Tuning a nanobody against an archaeal thioredoxin family protein

This site asks a binder to cover exposed tryptophan and leucine side chains while also satisfying the aspartates around them. Greasy surfaces favor being buried, but burying a carboxylate without a polar partner is costly. The target is a thioredoxin family protein from a Thermoplasmata archaeon, possibly just one domain of it, and the binder is a nanobody.

Target sequence: MEKWGAEAFQGNRLDRPGDWGICFLADWCPFCRAYVRVFKKLDGAAPFPLAIADVTDLDSPLWDSFHIDVVPTLVAFRDGKAIWRKDGERMVGLTARDLDELRKALAR

Starting nanobody: QVQLVESGGGLVQAGGSLRLSCAASGRTISTYAMGWFRQAPGKERDIVAAISSNGRLTYYADSVKGRFTISRDNAKNTVYLQMNSLKPEDTAVYYCNALGRGYGRDDSDISWGQGTQVTVSS

Computed backbone of the complex, before any changes:
């Protein structure tokens, strides 16, 4: 599973065609460290590729470009456009159910 | 080599306040996003708060949000943590370090300091 920085994006768009499931993660965040294991289990199992957008550096422009308030944050992209998004919830983060919703969003 | 020195810890009653300082020497840290971390005995070192290099963006762990405030003074090469409404659960050694350079990895060019002990009695 690839791990990308801000160079993979132009503003709030992904600089890649097709469908992508992308999780914005920071290495210092406990919920992100827990969720990466769940997210990686879907690699190769989903009908679309998955990647990690690395926001460990608080200076990353991705914090502003995607208005990130909470990590982890899960986003579905189609031909560069974010078409669905789920922000992690306080004290919870993200769950496996959120991956099911991602898959449903990209099935349409 | 950047040397980080944490200070300002101590023993305080629950509900009290402390202000921690993280001074850097050897190299400026004004170009780094910085974080405060804490480690209680038998636990991993976990993020408490983080601040971008220009101070505009901050992050707080859920357990401290609304009680702690991170700030920085780049002219003094120093990062601060104002800790209010302290609880016994906040008892830990507190450390500062840079973000985005392999946090928790040996390949960082900024080494961990000795930390400063905060002890909150009930």

All structures and binding outcomes here come from prediction, not measurement. Residues are numbered sequentially along each chain, not by an antibody scheme. Every change is in the nanobody, and each variant is built on and compared with the current lead, initially the starting sequence.

1. Y32F and Y59K. In CDR1, Y32 only grazes target D59, while Y59 in CDR2 rests on target W28. The pair is expected to leave affinity about the same, so the lead stays. F32 remains marginal. K59 moves to target L58 and W63 and forms a salt bridge and backbone hydrogen bond with target D69, which may offset leaving W28.

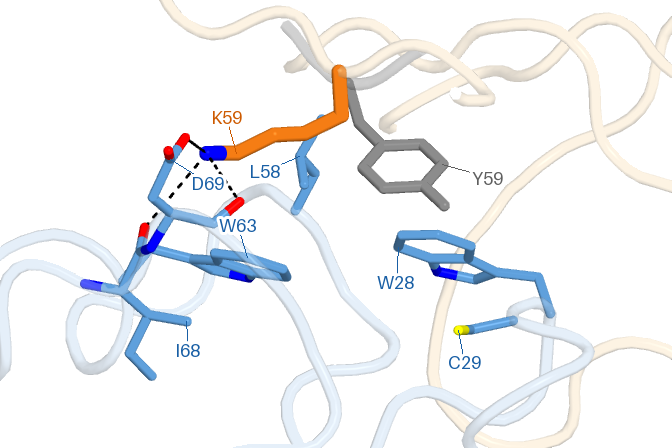
Y59K near target W28, L58, W63 and D69, with the old side chain gray, the new one orange and target residues blue. In every panel, a dashed line is a polar contact in that particular model; some don't hold up in repeat predictions, and the text doesn't count them.

2. L57R. This CDR2 leucine lies against target L58 and W63. The change is expected to enhance affinity, and the variant becomes the current lead. R57 keeps both contacts and takes over the salt bridge to target D64 from binder R56. Arginine probably suits the spot because its hydrocarbon stem can pack while its charged tip reaches the acid.

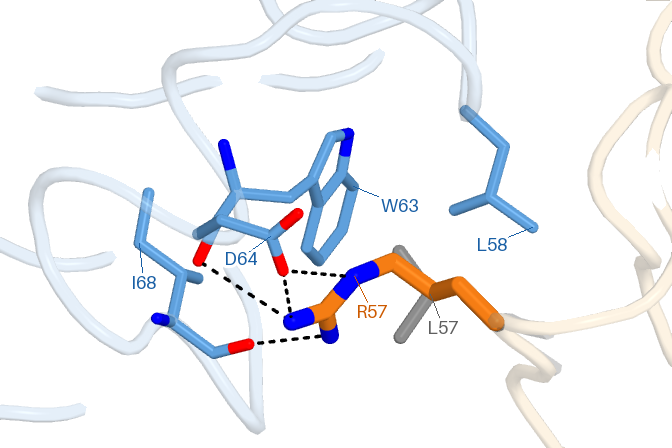
L57R with target L58, W63, D64 and I68.

3. S52W and S53N. In CDR2, S52 brushes target L58 and D59, and S53 hydrogen bonds to that aspartate through both backbone and side chain. A large reduction in affinity is expected, and no reliable binding mode emerges. Tryptophan may crowd the site, or asparagine may spoil the hydrogen bonds.

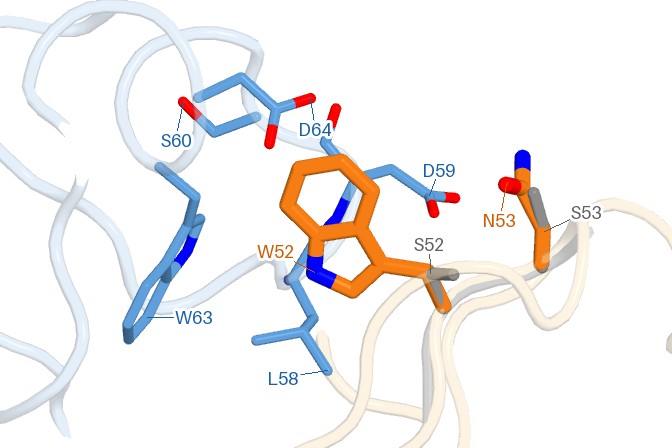
S52W and S53N overlaid on the earlier pose, near target L58, D59 and W63.

4. R57S and Y59M. R57 bridges to target D64 and packs against L58 and W63, while Y59 now touches target W28, W63 and V71. Together the changes are expected to reduce affinity sharply, leaving the placement uncertain. Serine lacks arginine's reach and charge, though methionine may share the blame.

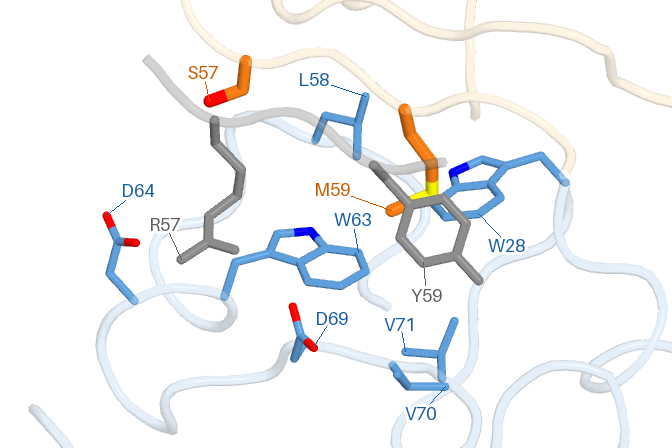
R57S and Y59M with target W28, L58, W63, D64 and V71.

5. L99V. L99, in CDR3, sits against target W28. This change alone is expected to reduce affinity greatly, with no dependable model of the complex. Valine is also hydrophobic, but it is shorter and branches next to the backbone, so leucine's particular shape seems to matter.

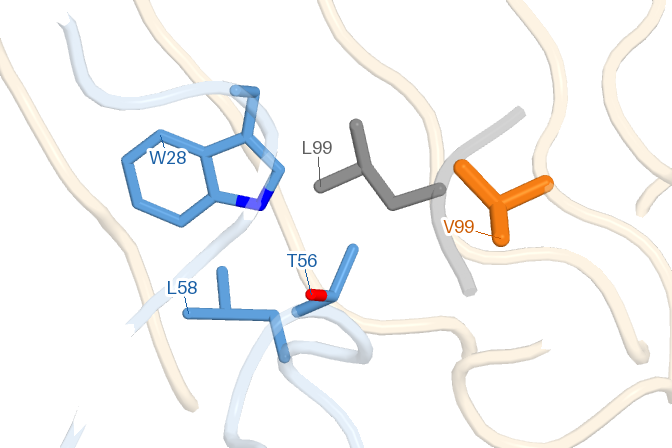
L99V overlaid on the earlier pose, beside target W28, T56 and L58.

6. A33S and D106E. A33 in CDR1 touches target L58, and D106 in CDR3 has no consistent partner. The pair is expected to enhance affinity and is carried forward as the current lead. S33 keeps the packing and adds hydrogen bonds to target D57 and the L58 backbone, while E106 stays unengaged. The small added hydroxyl is the likelier cause, although it is not tested alone.

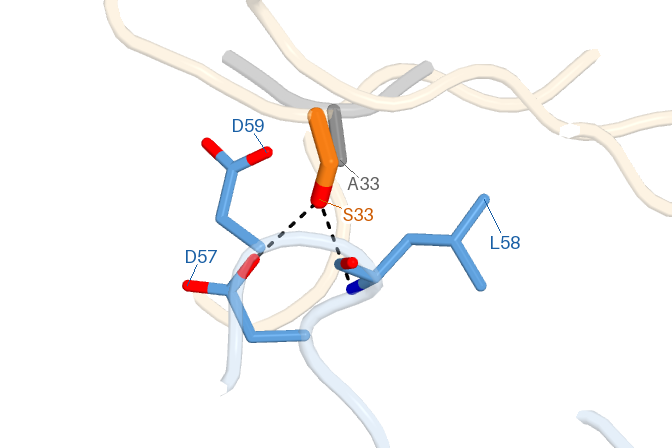
A33S with target D57, L58 and D59.

7. S33N and Y59A. These replace the serine bonded to target D57 and L58 and the tyrosine on target W28. Affinity is expected to fall steeply, and the nanobody finds no convincing position. Asparagine may be too large for the serine's niche, and alanine offers little packing surface.

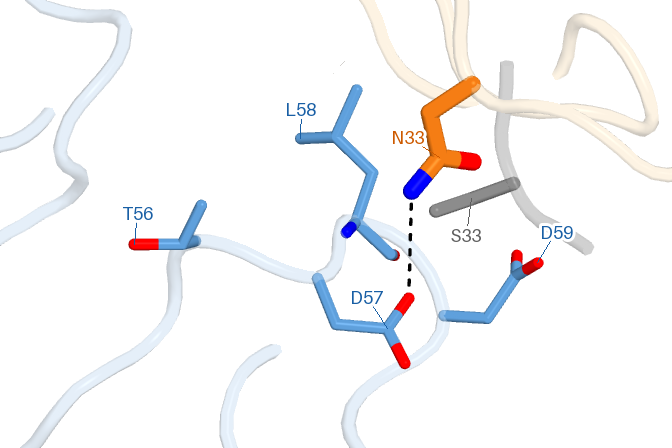
S33N with target T56, D57, L58 and D59.

8. S33N and S52I. S33 hydrogen bonds to target D57 and L58, and S52 lightly touches target L58 and D59. The variant is expected to reduce affinity severely and gives no trustworthy pose. Both changes add bulk beside the same target loop, so crowding is plausible.

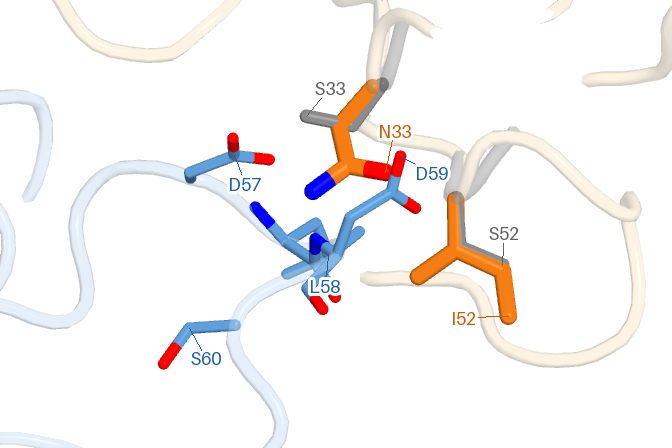
S33N and S52I overlaid on the earlier pose, near target D57, L58 and D59.

9. S33T and L99R. One changes the serine at target D57 and L58, the other the leucine on target W28. Much lower affinity is expected, and the nanobody shifts. T33 bonds to target D57 and D59 but not the L58 backbone. R99 lies on target T56, and binder Y103 in CDR3 loses target D27 and W28. Giving up two contacts with that tryptophan probably contributes.

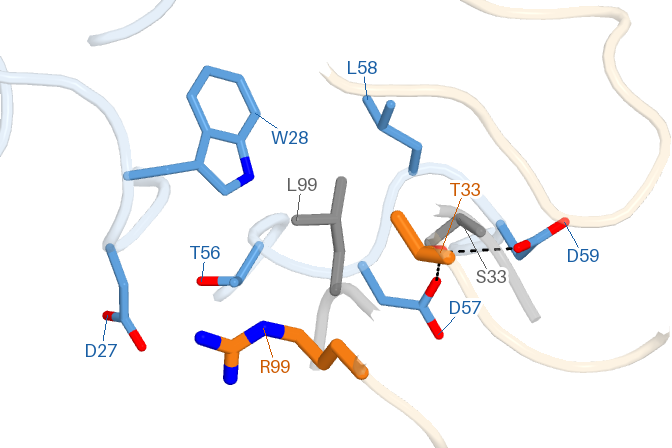
S33T and L99R with target W28, T56, D57, L58 and D59.

10. Y32L. The tyrosine makes only glancing contact with target D59. Affinity is expected to be essentially unchanged, and the lead is kept. Leucine is just as peripheral, which, along with the earlier phenylalanine, suggests a tolerant position.

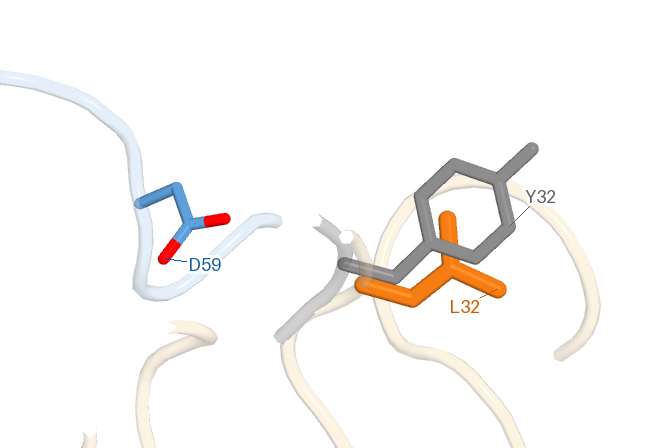
Y32L beside target D59.

11. S52Y and L99M. S52 skims target L58 and D59, and L99 packs against target W28. These changes are expected to reduce affinity heavily, and no clear binding mode remains. The tyrosine ring may not fit, and flexible methionine may not reproduce leucine's packing.

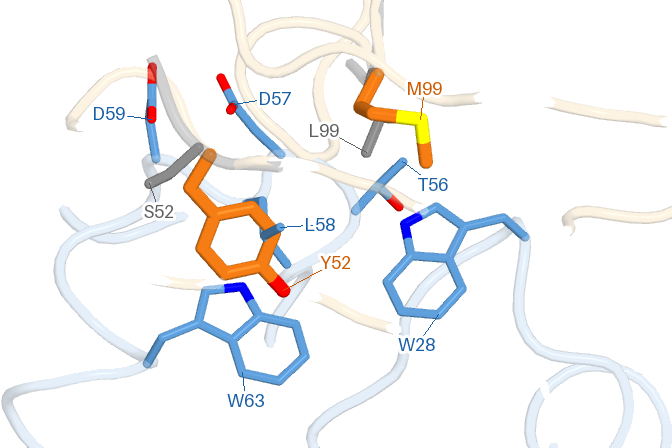
S52Y and L99M overlaid on the earlier pose, near target W28, L58 and D59.

12. S33N and L99S. The original residues meet target D57 and L58, and target W28, respectively. A major loss of affinity is expected, with no reliable placement. Serine is shorter even than valine and also polar, so it probably covers the tryptophan poorly, whatever asparagine contributes.

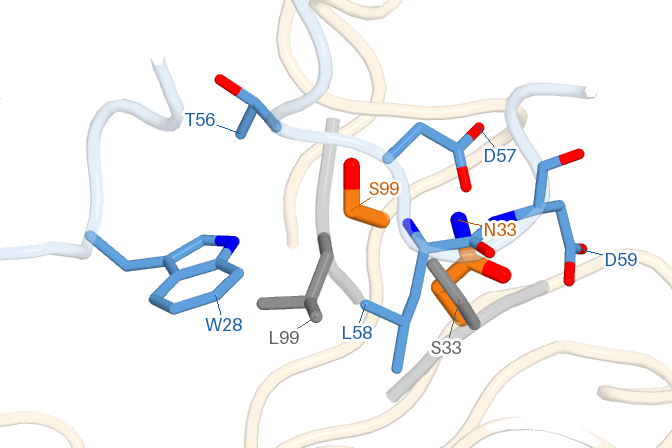
S33N and L99S overlaid on the earlier pose, near target W28, D57 and L58.

13. S33A and R57Y. S33 bonds to target D57 and L58, while R57 packs on target L58 and W63 and pairs with D64. The combination is expected to reduce affinity greatly. A33 retains only packing on L58. Y57 touches and hydrogen bonds to D64, but lacks the charge and the other contacts. These losses apparently outweigh binder S52 gaining target L58 and binder D62 bonding to the target M91 backbone.

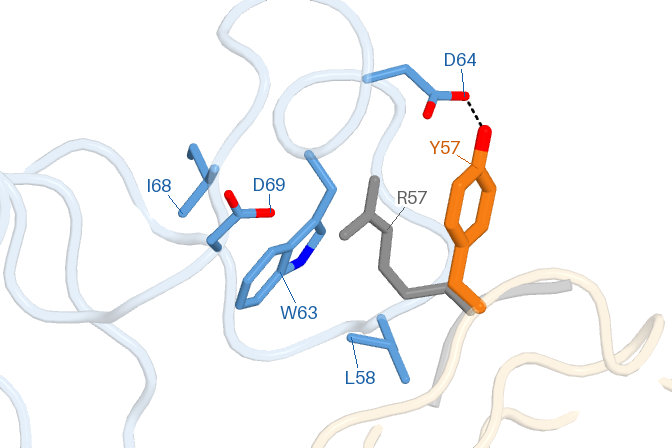
R57Y with target L58, W63, D64 and I68.

14. S33Y and Y59R. The serine engages target D57 and L58, and the tyrosine covers target W28. Expected affinity drops sharply, and the complex cannot be modelled with confidence. Since lysine is tolerated at binder position 59 in the first variant, the bulky ring at 33 is the stronger suspect.

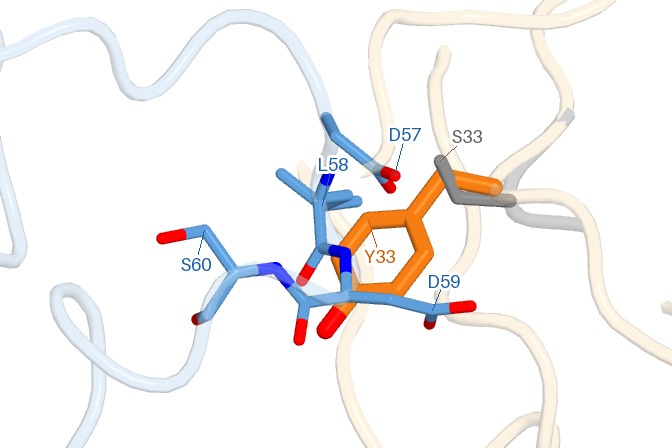
S33Y overlaid on the earlier pose, near target D57, L58 and D59.

15. S33T and Y103N. S33 bonds to target D57 and L58. Y103 packs on target D27 and W28 and hydrogen bonds to the D27 backbone. This pair is expected to reduce affinity by a wide margin. T33 preserves serine's contacts and adds a bond to target D59, and binder S52 gains target L58, but N103 has no stable partner. That points to the missing aromatic side chain, without clearing threonine.

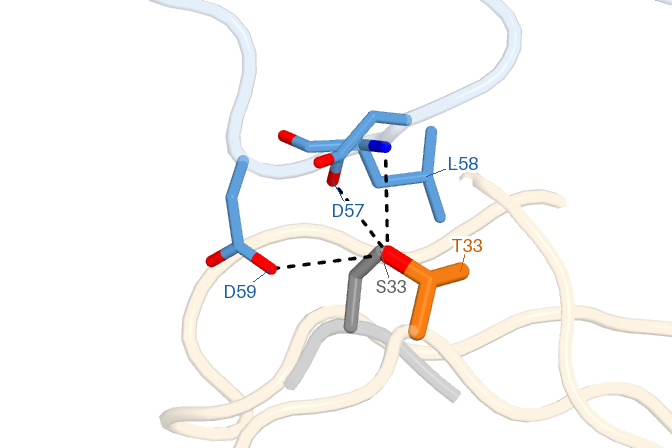
S33T with target D57, L58 and D59.

16. Y59I and R101E. Y59 rests on target W28, and R101 in CDR3 makes no lasting contact. The changes are expected to enhance affinity, giving a new current lead. I59 spans target W28 and L58, while E101 only brushes target D54 and T56. Binder A50, S52 and L99 also gain L58, although Y103 leaves W28. Closer packing around L58 may explain the gain. The contacts show no obvious benefit from glutamate, but neither change is isolated.

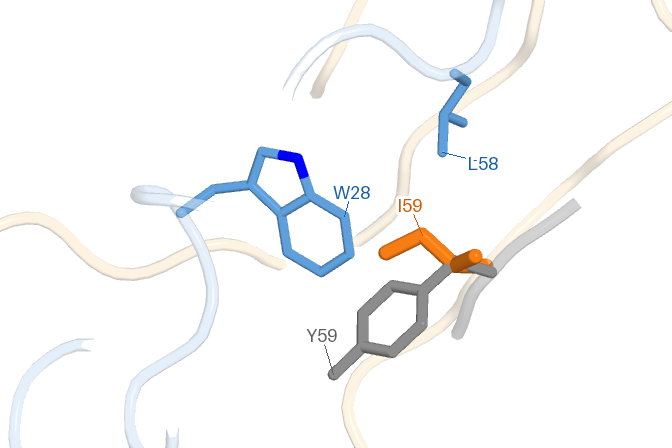
Y59I with target W28 and L58.

17. R57S and G100R. R57 packs on target W63 and pairs with D64, and G100 in CDR3 just touches target T56 and D57. The variant is expected to reduce affinity drastically and yields no credible pose. Serine cannot make the salt bridge, and replacing glycine may also crowd or strain the loop.

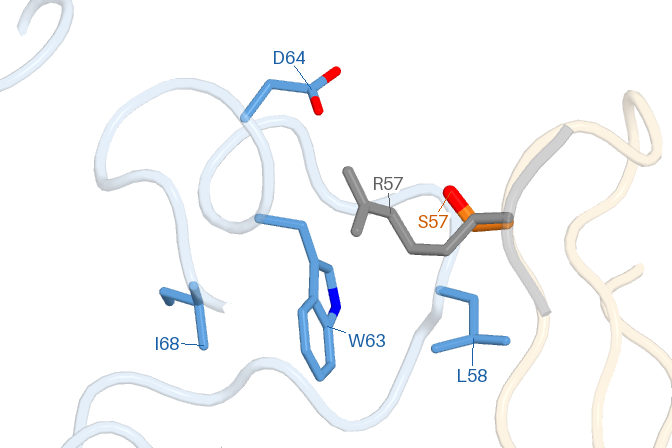
R57S overlaid on the earlier pose, near target L58, W63 and D64.

The best design is variant 16, carrying A33S, L57R, Y59I, R101E and D106E. Its modelled interface is confident, and it is expected to have much higher affinity than the starting nanobody.

Final sequence: QVQLVESGGGLVQAGGSLRLSCAASGRTISTYSMGWFRQAPGKERDIVAAISSNGRRTIYADSVKGRFTISRDNAKNTVYLQMNSLKPEDTAVYYCNALGEGYGREDSDISWGQGTQVTVSS

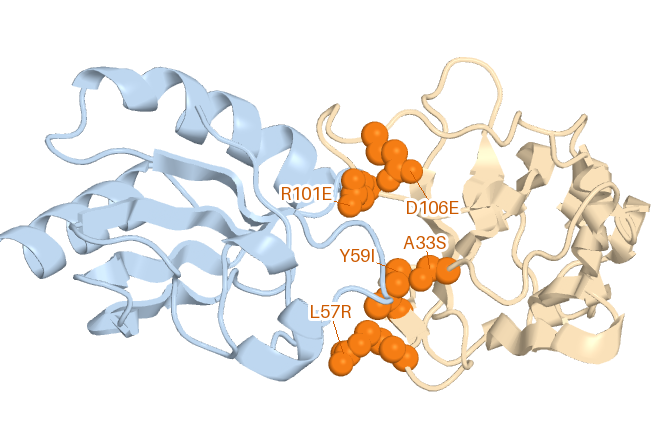
The final complex, with the target pale blue, the nanobody pale orange and side chains that differ from the start as orange spheres.

The predictions favor close hydrophobic packing on target W28 and L58. Binder I59 and L99 touch both, with framework I47 on W28 and A50 on L58. The leucine at 99 looks especially important, since even valine is poorly tolerated. Around this core, they favor small hydroxyl side chains at binder 33 and 53 for target D57 and D59, and a long, positive side chain at binder 57 for target W63 and D64.

In the final model, binder Y103 lies against target K3, L25, A26, D27, I52 and D54, supporting a large aromatic residue there. Binder R105 forms salt bridges with target E7 and D54, and framework D46 with target R33, though neither position is varied. Binder position 32 appears forgiving. The predictions argue against added bulk at binder 33 or 52 and against shortening 57, 99 or 103, with the caution that all but the warning at 99 rest on paired changes.